# Reading a minibinder interface on a Streptomyces glucan synthesis protein

A proline, set in a loop between two helical stretches, is the landmark of this site on the target, a glucan synthesis protein from Streptomyces. Its partner is a helical minibinder of 92 residues. Every structure here is modelled, and every verdict on binding is a prediction computed from the modelled interface, not a measurement.

Target sequence: MDEVQLGALGRGERVESWLGEAPAREEALVASEERLGAWFPPGLRGLFLASDGWTHLDDCVEDVHPCGRVVWMRDSDVGTRVIETYDSIPGNEDDVQLFRRPIEIARGEDFRLLDPTGVGPDGEWAAYEFAPKYGDTTKYPSFSALFHSAYADMEEDQDEEGMD

Starting binder: MKAKEFLEELEKEDKKDISKRLKKAGIIMDIMDAYQEIVEKGEEDLDKIRDKAMEYLRKNRPDVPEEELKLGVGLILMLAVERQERERRERQ

Co-folded model of the target and the binder:
Amino acid sequence: MDEVQLGALGRGERVESWLGEAPAREEALVASEERLGAWFPPGLRGLFLASDGWTHLDDCVEDVHPCGRVVWMRDSDVGTRVIETYDSIPGNEDDVQLFRRPIEIARGEDFRLLDPTGVGPDGEWAAYEFAPKYGDTTKYPSFSALFHSAYADMEEDQDEEGMD
Amino acid sequence: MKAKEFLEELEKEDKKDISKRLKKAGIIMDIMDAYQEIVEKGEEDLDKIRDKAMEYLRKNRPDVPEEELKLGVGLILMLAVERQERERRERQ
Repeated sequence: MDEVQLGALGRGERVESWLGEAPAREEALVASEERLGAWFPPGLRGLFLASDGWTHLDDCVEDVHPCGRVVWMRDSDVGTRVIETYDSIPGNEDDVQLFRRPIEIARGEDFRLLDPTGVGPDGEWAAYEFAPKYGDTTKYPSFSALFHSAYADMEEDQDEEGMD
Repeated sequence: MKAKEFLEELEKEDKKDISKRLKKAGIIMDIMDAYQEIVEKGEEDLDKIRDKAMEYLRKNRPDVPEEELKLGVGLILMLAVERQERERRERQ
């Protein structure tokens, strides 16, 4: 990410990689939680109350789904395909068990996942970034930790390359 | 049959080690894409499956060493044989 922090080219100081969404209404959050059969953890719920999802500049890439599109990984088209693939190849039983537990909160080449069975004392769920090509899983204690890590990486790249 | 030779070599390897190597090479999803494109679309000749799978993986992942692609082809052949055996039972 050279001179453009979040994908916005030619806009100088403005970063348009994130276009603000309207806050989710309480009714939409409740309906989503009822559909899923689980309450959102506080950090994710807080994001939805400020912005119902998080979208990159090109509208085709959602860094966080709007609450109405959050789905269990085991129920999504892409998630189902990953589970079937890993289940077909011997030696992935632990990964397959992990994949059946979380909600999927982001689309893309990699998954962002929140696991309601890994709840900490603050009510937050264990969060994961998972790269299906490499089988790489990075665990975070919460949605907020995962989200902050994504922003820290972008800010670090911007600061290091700002003068070059 | 060259496909059977691939399968015999695959059985010498630890299956957890195979999965780990394919993940490290970053081709585990490409392997199943090739399986879908070739085996699930009806190819039943194991030697043709081998050749098509190798061509598919070379085209899509030219960055990956030949040894790892061959390991992936071996896995595709194993899955194809298991599919053929299952289908044979269901017809009987």

At the outset, binder K15 and M78 rest on that proline, target P90, while binder I28 and L75 meet its neighbour I89. Each candidate makes one or more swaps in the parent sequence, the best design so far, and is compared with it.

## The proline loop and the surface beside it

What does K to A at position 15 do?

Prediction: The modelled interaction is essentially unchanged, and the parent sequence stays. In binder helix 2, alanine touches target P90 as lysine does, suggesting that this contact needs neither length nor charge. Elsewhere, binder Q36 loses its hydrogen bond to target R81.

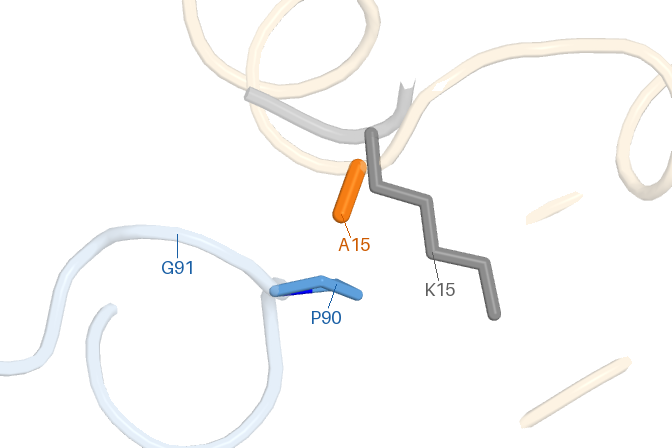
K to A at position 15 near target P90 and G91, with the old side chain gray, the new one orange and target residues blue. Dashes in these pictures mark polar contacts in a single prediction; the text goes by what most predictions agree on, which may be fewer bonds.

How does K to Q at position 16 fare?

Prediction: This candidate is a poorer predicted binder. The helix 2 lysine only grazes target G91, yet with glutamine the binder cannot be placed reliably. So faint a contact does not explain the loss, though the positive charge may matter.

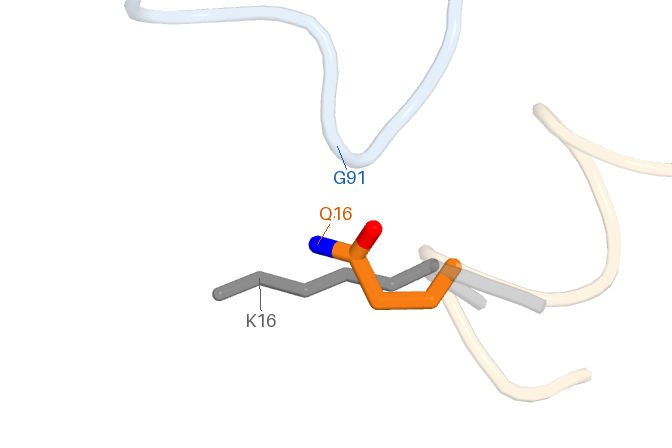
K to Q at position 16, beside target G91.

What follows from K to F at both positions 15 and 23?

Prediction: A large predicted loss follows, with no dependable pose. In the parent sequence, K15 touches target P90, while K23, also in helix 2, lies against target Y86 and Y134, hydrogen bonds to N92 and forms a salt bridge with D95. Phenylalanine can make neither polar link, a plausible cause, although this candidate does not separate the swaps.

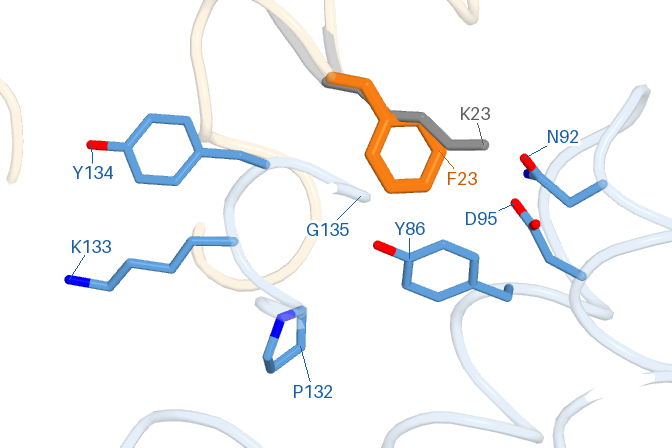
K to F at position 23, overlaid on the parent pose among target Y86, N92, D95 and Y134.

What about M to R at position 29?

Prediction: The swap is expected to reduce affinity sharply. Methionine in binder helix 3 nestles among target V82, T85 and P132, whereas the arginine candidate finds no convincing position. This largely nonpolar patch probably offers little to compensate for burying a charge.

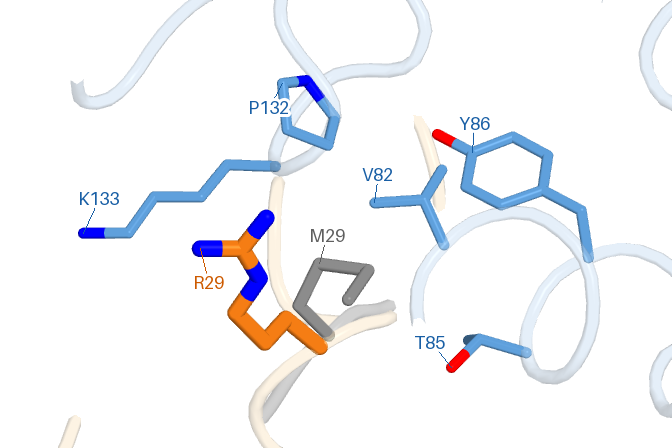
M to R at position 29, overlaid on the parent pose near target V82, T85 and P132.

How does K to R at position 15 compare?

Prediction: Expected affinity holds about level, so the swap is not kept. Arginine preserves both the charge and the contact with target P90. Binder S19 adds a hydrogen bond to that proline's backbone, without evident benefit.

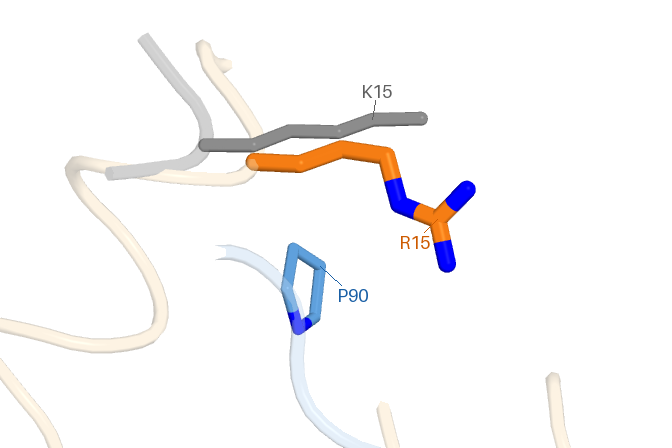
K to R at position 15, next to target P90.

What happens with K to Y at position 23?

Prediction: The modelled interaction gets much weaker, and the binder's placement becomes uncertain. This time the loss traces to position 23 alone. Tyrosine, like phenylalanine, is bulky and uncharged, so it probably cannot replace a slender lysine that lies along target Y86 and Y134 and pairs with D95.

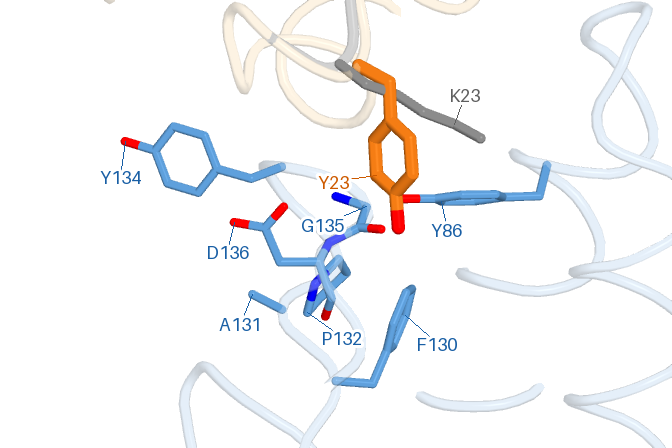
K to Y at position 23, overlaid on the parent pose near target Y86, P132, Y134 and G135.

What is the effect of G to N at position 26?

Prediction: The candidate is predicted to bind far more weakly. This binder loop glycine just brushes target K133 and Y134, and asparagine leaves no trustworthy pose. There may be no room for a side chain, or the loop may need backbone angles that favor glycine.

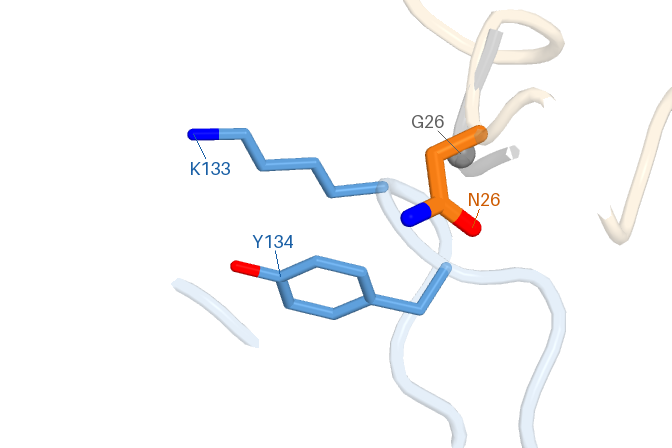
G to N at position 26, beside target K133 and Y134.

## The target helix and the binder's loops

What does M to Y at position 32 bring?

Prediction: It brings a predicted gain, and Y32 enters the parent sequence. From binder helix 3, methionine touches target T85, whereas tyrosine spreads across E84, T85 and S88 and hydrogen bonds to E84. A broad ring with a hydroxyl seems well suited to this polar face of the target helix.

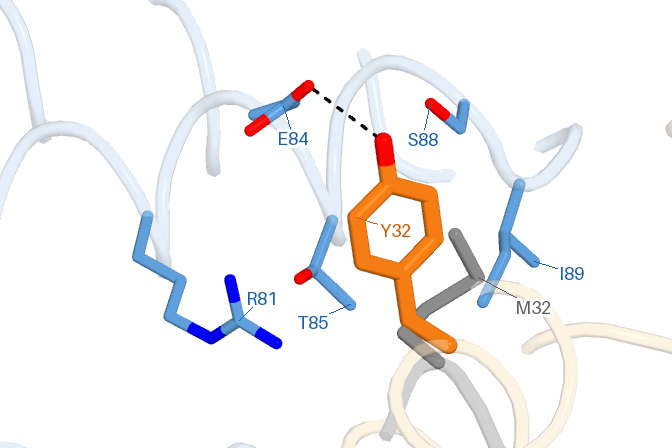
M to Y at position 32, with target E84, T85 and S88.

Next door, how does D to H at position 33 fare?

Prediction: Affinity is expected to fall. The binder's aspartate forms a salt bridge with target R81, while histidine holds no lasting contact, probably because it lacks the negative charge. Packing also lapses between binder K23 and target Y86, and between binder Y32 and target E84.

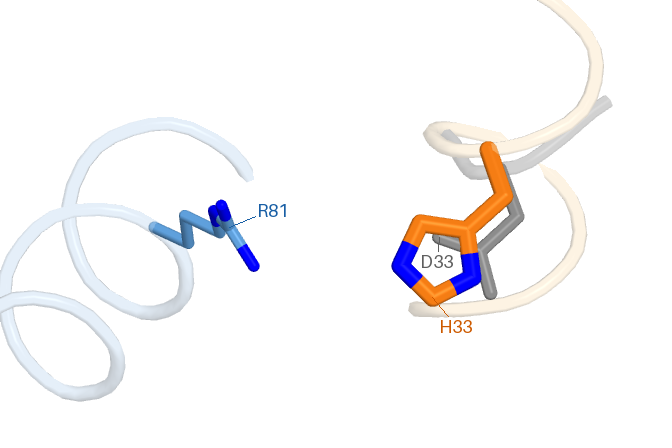
D to H at position 33, near target R81.

What comes of G to E at position 26?

Prediction: The result is a far poorer predicted binder. Glycine's light touch on target K133 and Y134 gives way to an unsettled pose. Glutamate could in principle pair with that lysine, but any attraction appears outweighed by the cost of replacing glycine.

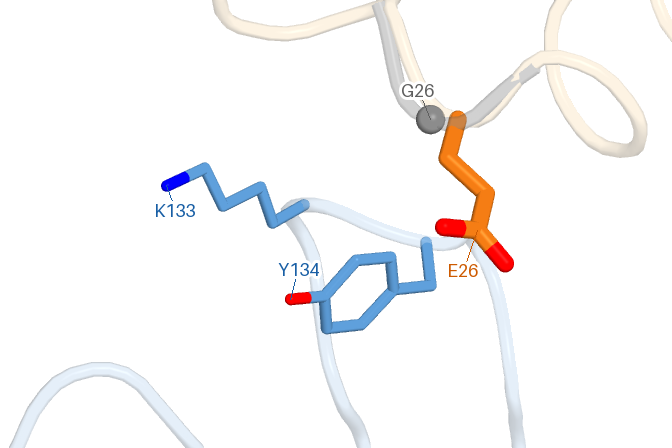
G to E at position 26, beside target K133 and Y134.

And G to S at position 26?

Prediction: This is another large predicted loss. The model no longer seats the binder convincingly, even though serine adds little bulk beside target K133 and Y134. That suggests a very tight fit or a backbone shape that depends on glycine.

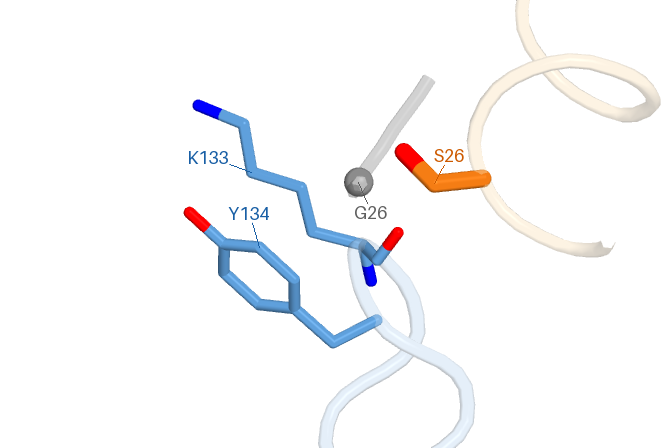
G to S at position 26, overlaid on the parent pose by target K133 and Y134.

What do E to Y at position 13 and K to D at position 15 do together?

Prediction: The pair is expected to enhance affinity, and both swaps join the parent sequence. Binder loop position 13 has no persistent target contact before or after, and D15 rests on target P90 as lysine does. Elsewhere, binder Y32 gains a hydrogen bond to target S88, while binder E40 comes near the like charge of target E84. These contacts do not clearly explain the gain, and neither swap can take the credit alone.

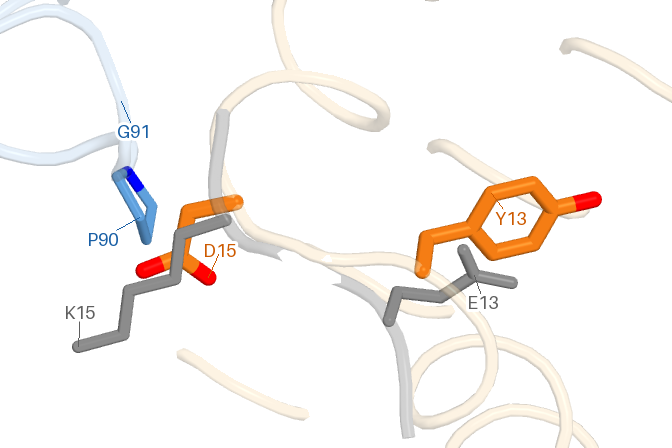
K to D at position 15 and E to Y at position 13, with target P90 and G91.

How does G to W at position 26 turn out?

Prediction: Modelled binding becomes far weaker. Where glycine skims target K133 and Y134, tryptophan yields no reliable arrangement. Small, polar, acidic and aromatic replacements all fare alike, so the absence of a side chain is probably what counts.

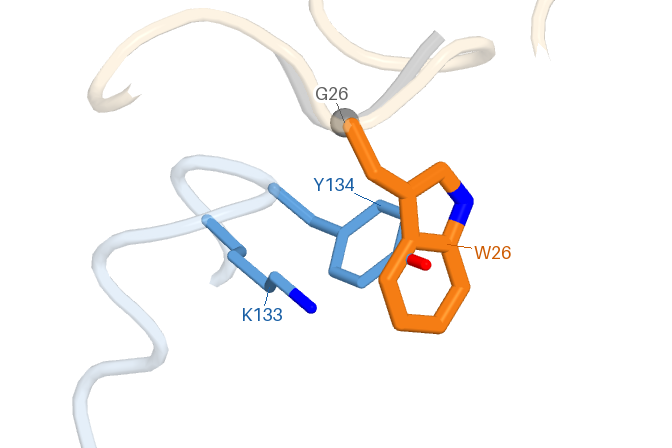
G to W at position 26, overlaid on the parent pose by target K133 and Y134.

## The polar rim and the nonpolar centre

What results from Q to N at position 36?

Prediction: The candidate is predicted to bind more weakly. Glutamine in binder helix 3 hydrogen bonds to target R81, but asparagine keeps no regular contact, presumably because it is one carbon shorter. Binder E40 also stops crowding the like charge of target E84, which evidently does not compensate.

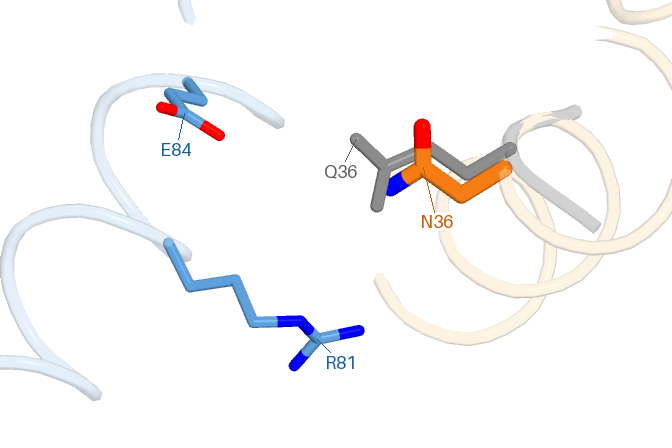
Q to N at position 36, near target R81 and E84.

What does L to I at position 75 do?

Prediction: The modelled interaction gets stronger, and I75 is carried forward. From binder helix 5, leucine meets target I89, while isoleucine meets both I89 and P90. Binder S19, I31 and L79 also gain packing against target G91, I89 and S88, respectively. In exchange, binder K23 loses its contacts with target Y86 and N92, and binder Y32 its hydrogen bond to target S88. Branching nearer the backbone may let the binder settle more snugly around the proline loop.

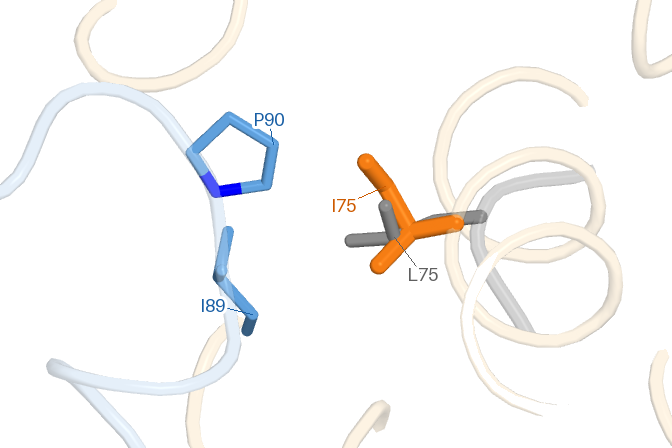
L to I at position 75, with target I89 and P90.

How do K to F at position 16 and L to K at position 79 fare together?

Prediction: They are expected to reduce affinity greatly. In the current parent sequence, K16 forms a salt bridge with target D94, whereas phenylalanine scarcely reaches target G91. In binder helix 5, K79 touches target S88 as leucine does. Binder Y32 loses its packing on that serine, and binder Q36 its hydrogen bond to target R81. A need for positive charge at position 16 would fit the glutamine result too, but either swap could contribute.

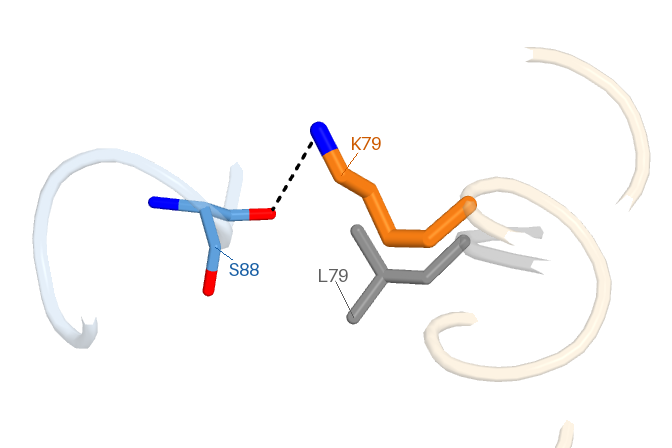
L to K at position 79, beside target S88.

What does M to R at position 29 do in the current parent sequence?

Prediction: The predicted loss is again large. Methionine's fit against target V82, T85 and P132 is replaced by an uncertain pose. The swaps adopted elsewhere apparently make this patch no more welcoming to arginine.

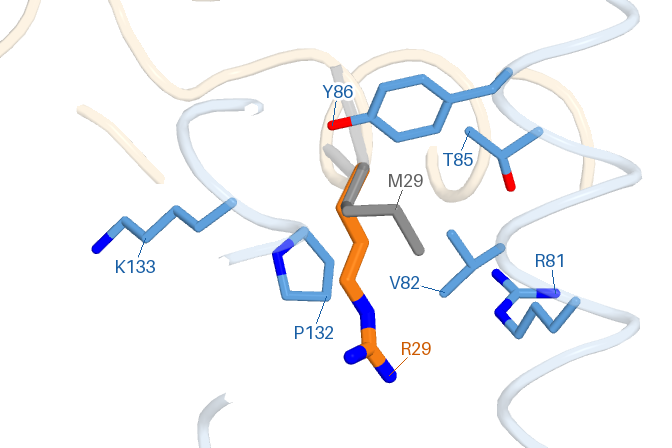
M to R at position 29, overlaid on the parent pose among target V82, T85, Y86 and P132.

What about Q to F at position 36?

Prediction: This is a poorer predicted binder. Phenylalanine only brushes target R81, to which glutamine hydrogen bonds, and the loss stands although binder K23 regains its bond to target N92. Together with the asparagine result, this suggests that the position needs both reach and a polar tip.

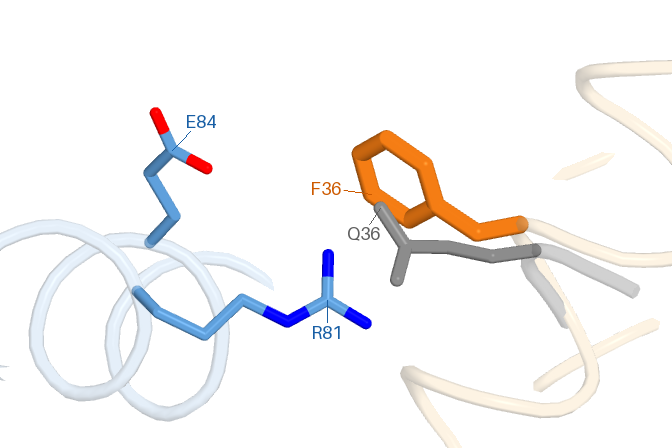
Q to F at position 36, near target R81 and E84.

## The interface as a whole

The best design combines E to Y at position 13, K to D at position 15, M to Y at position 32 and L to I at position 75. It is predicted to bind far more tightly than the starting binder, and its interface is modelled with confidence.

Final binder: MKAKEFLEELEKYDDKDISKRLKKAGIIMDIYDAYQEIVEKGEEDLDKIRDKAMEYLRKNRPDVPEEELKLGVGIILMLAVERQERERRERQ

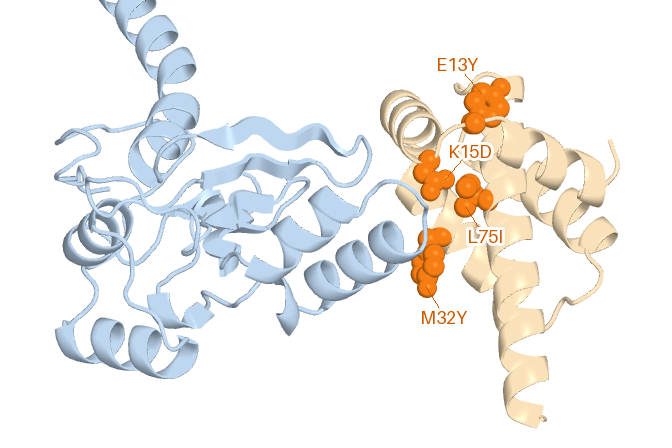
The final complex, with the target pale blue, the binder pale orange and side chains that differ from the start as orange spheres.

The predictions favor a nonpolar centre. Binder I28, I31, I75 and M78 together cover target I89 and P90, with isoleucine preferred to leucine at 75, and binder M29 fills the patch at target V82, T85 and P132. Beside it, they favor tyrosine at binder position 32, lying along the target helix and hydrogen bonding to its E84.

Around the rim, they favor complementary charges and polar groups that reach their partners: binder K16 and K23 for target D94 and D95, and binder D33 and Q36 for target R81. Binder position 15 tolerates varied side chains, and D15 is supported only in company with Y13.

The predictions argue against replacing the binder's glycine at 26, placing arginine at 29 or an aromatic ring at 23, removing the charge at 16 or 33, and trading glutamine at 36 for something shorter or nonpolar.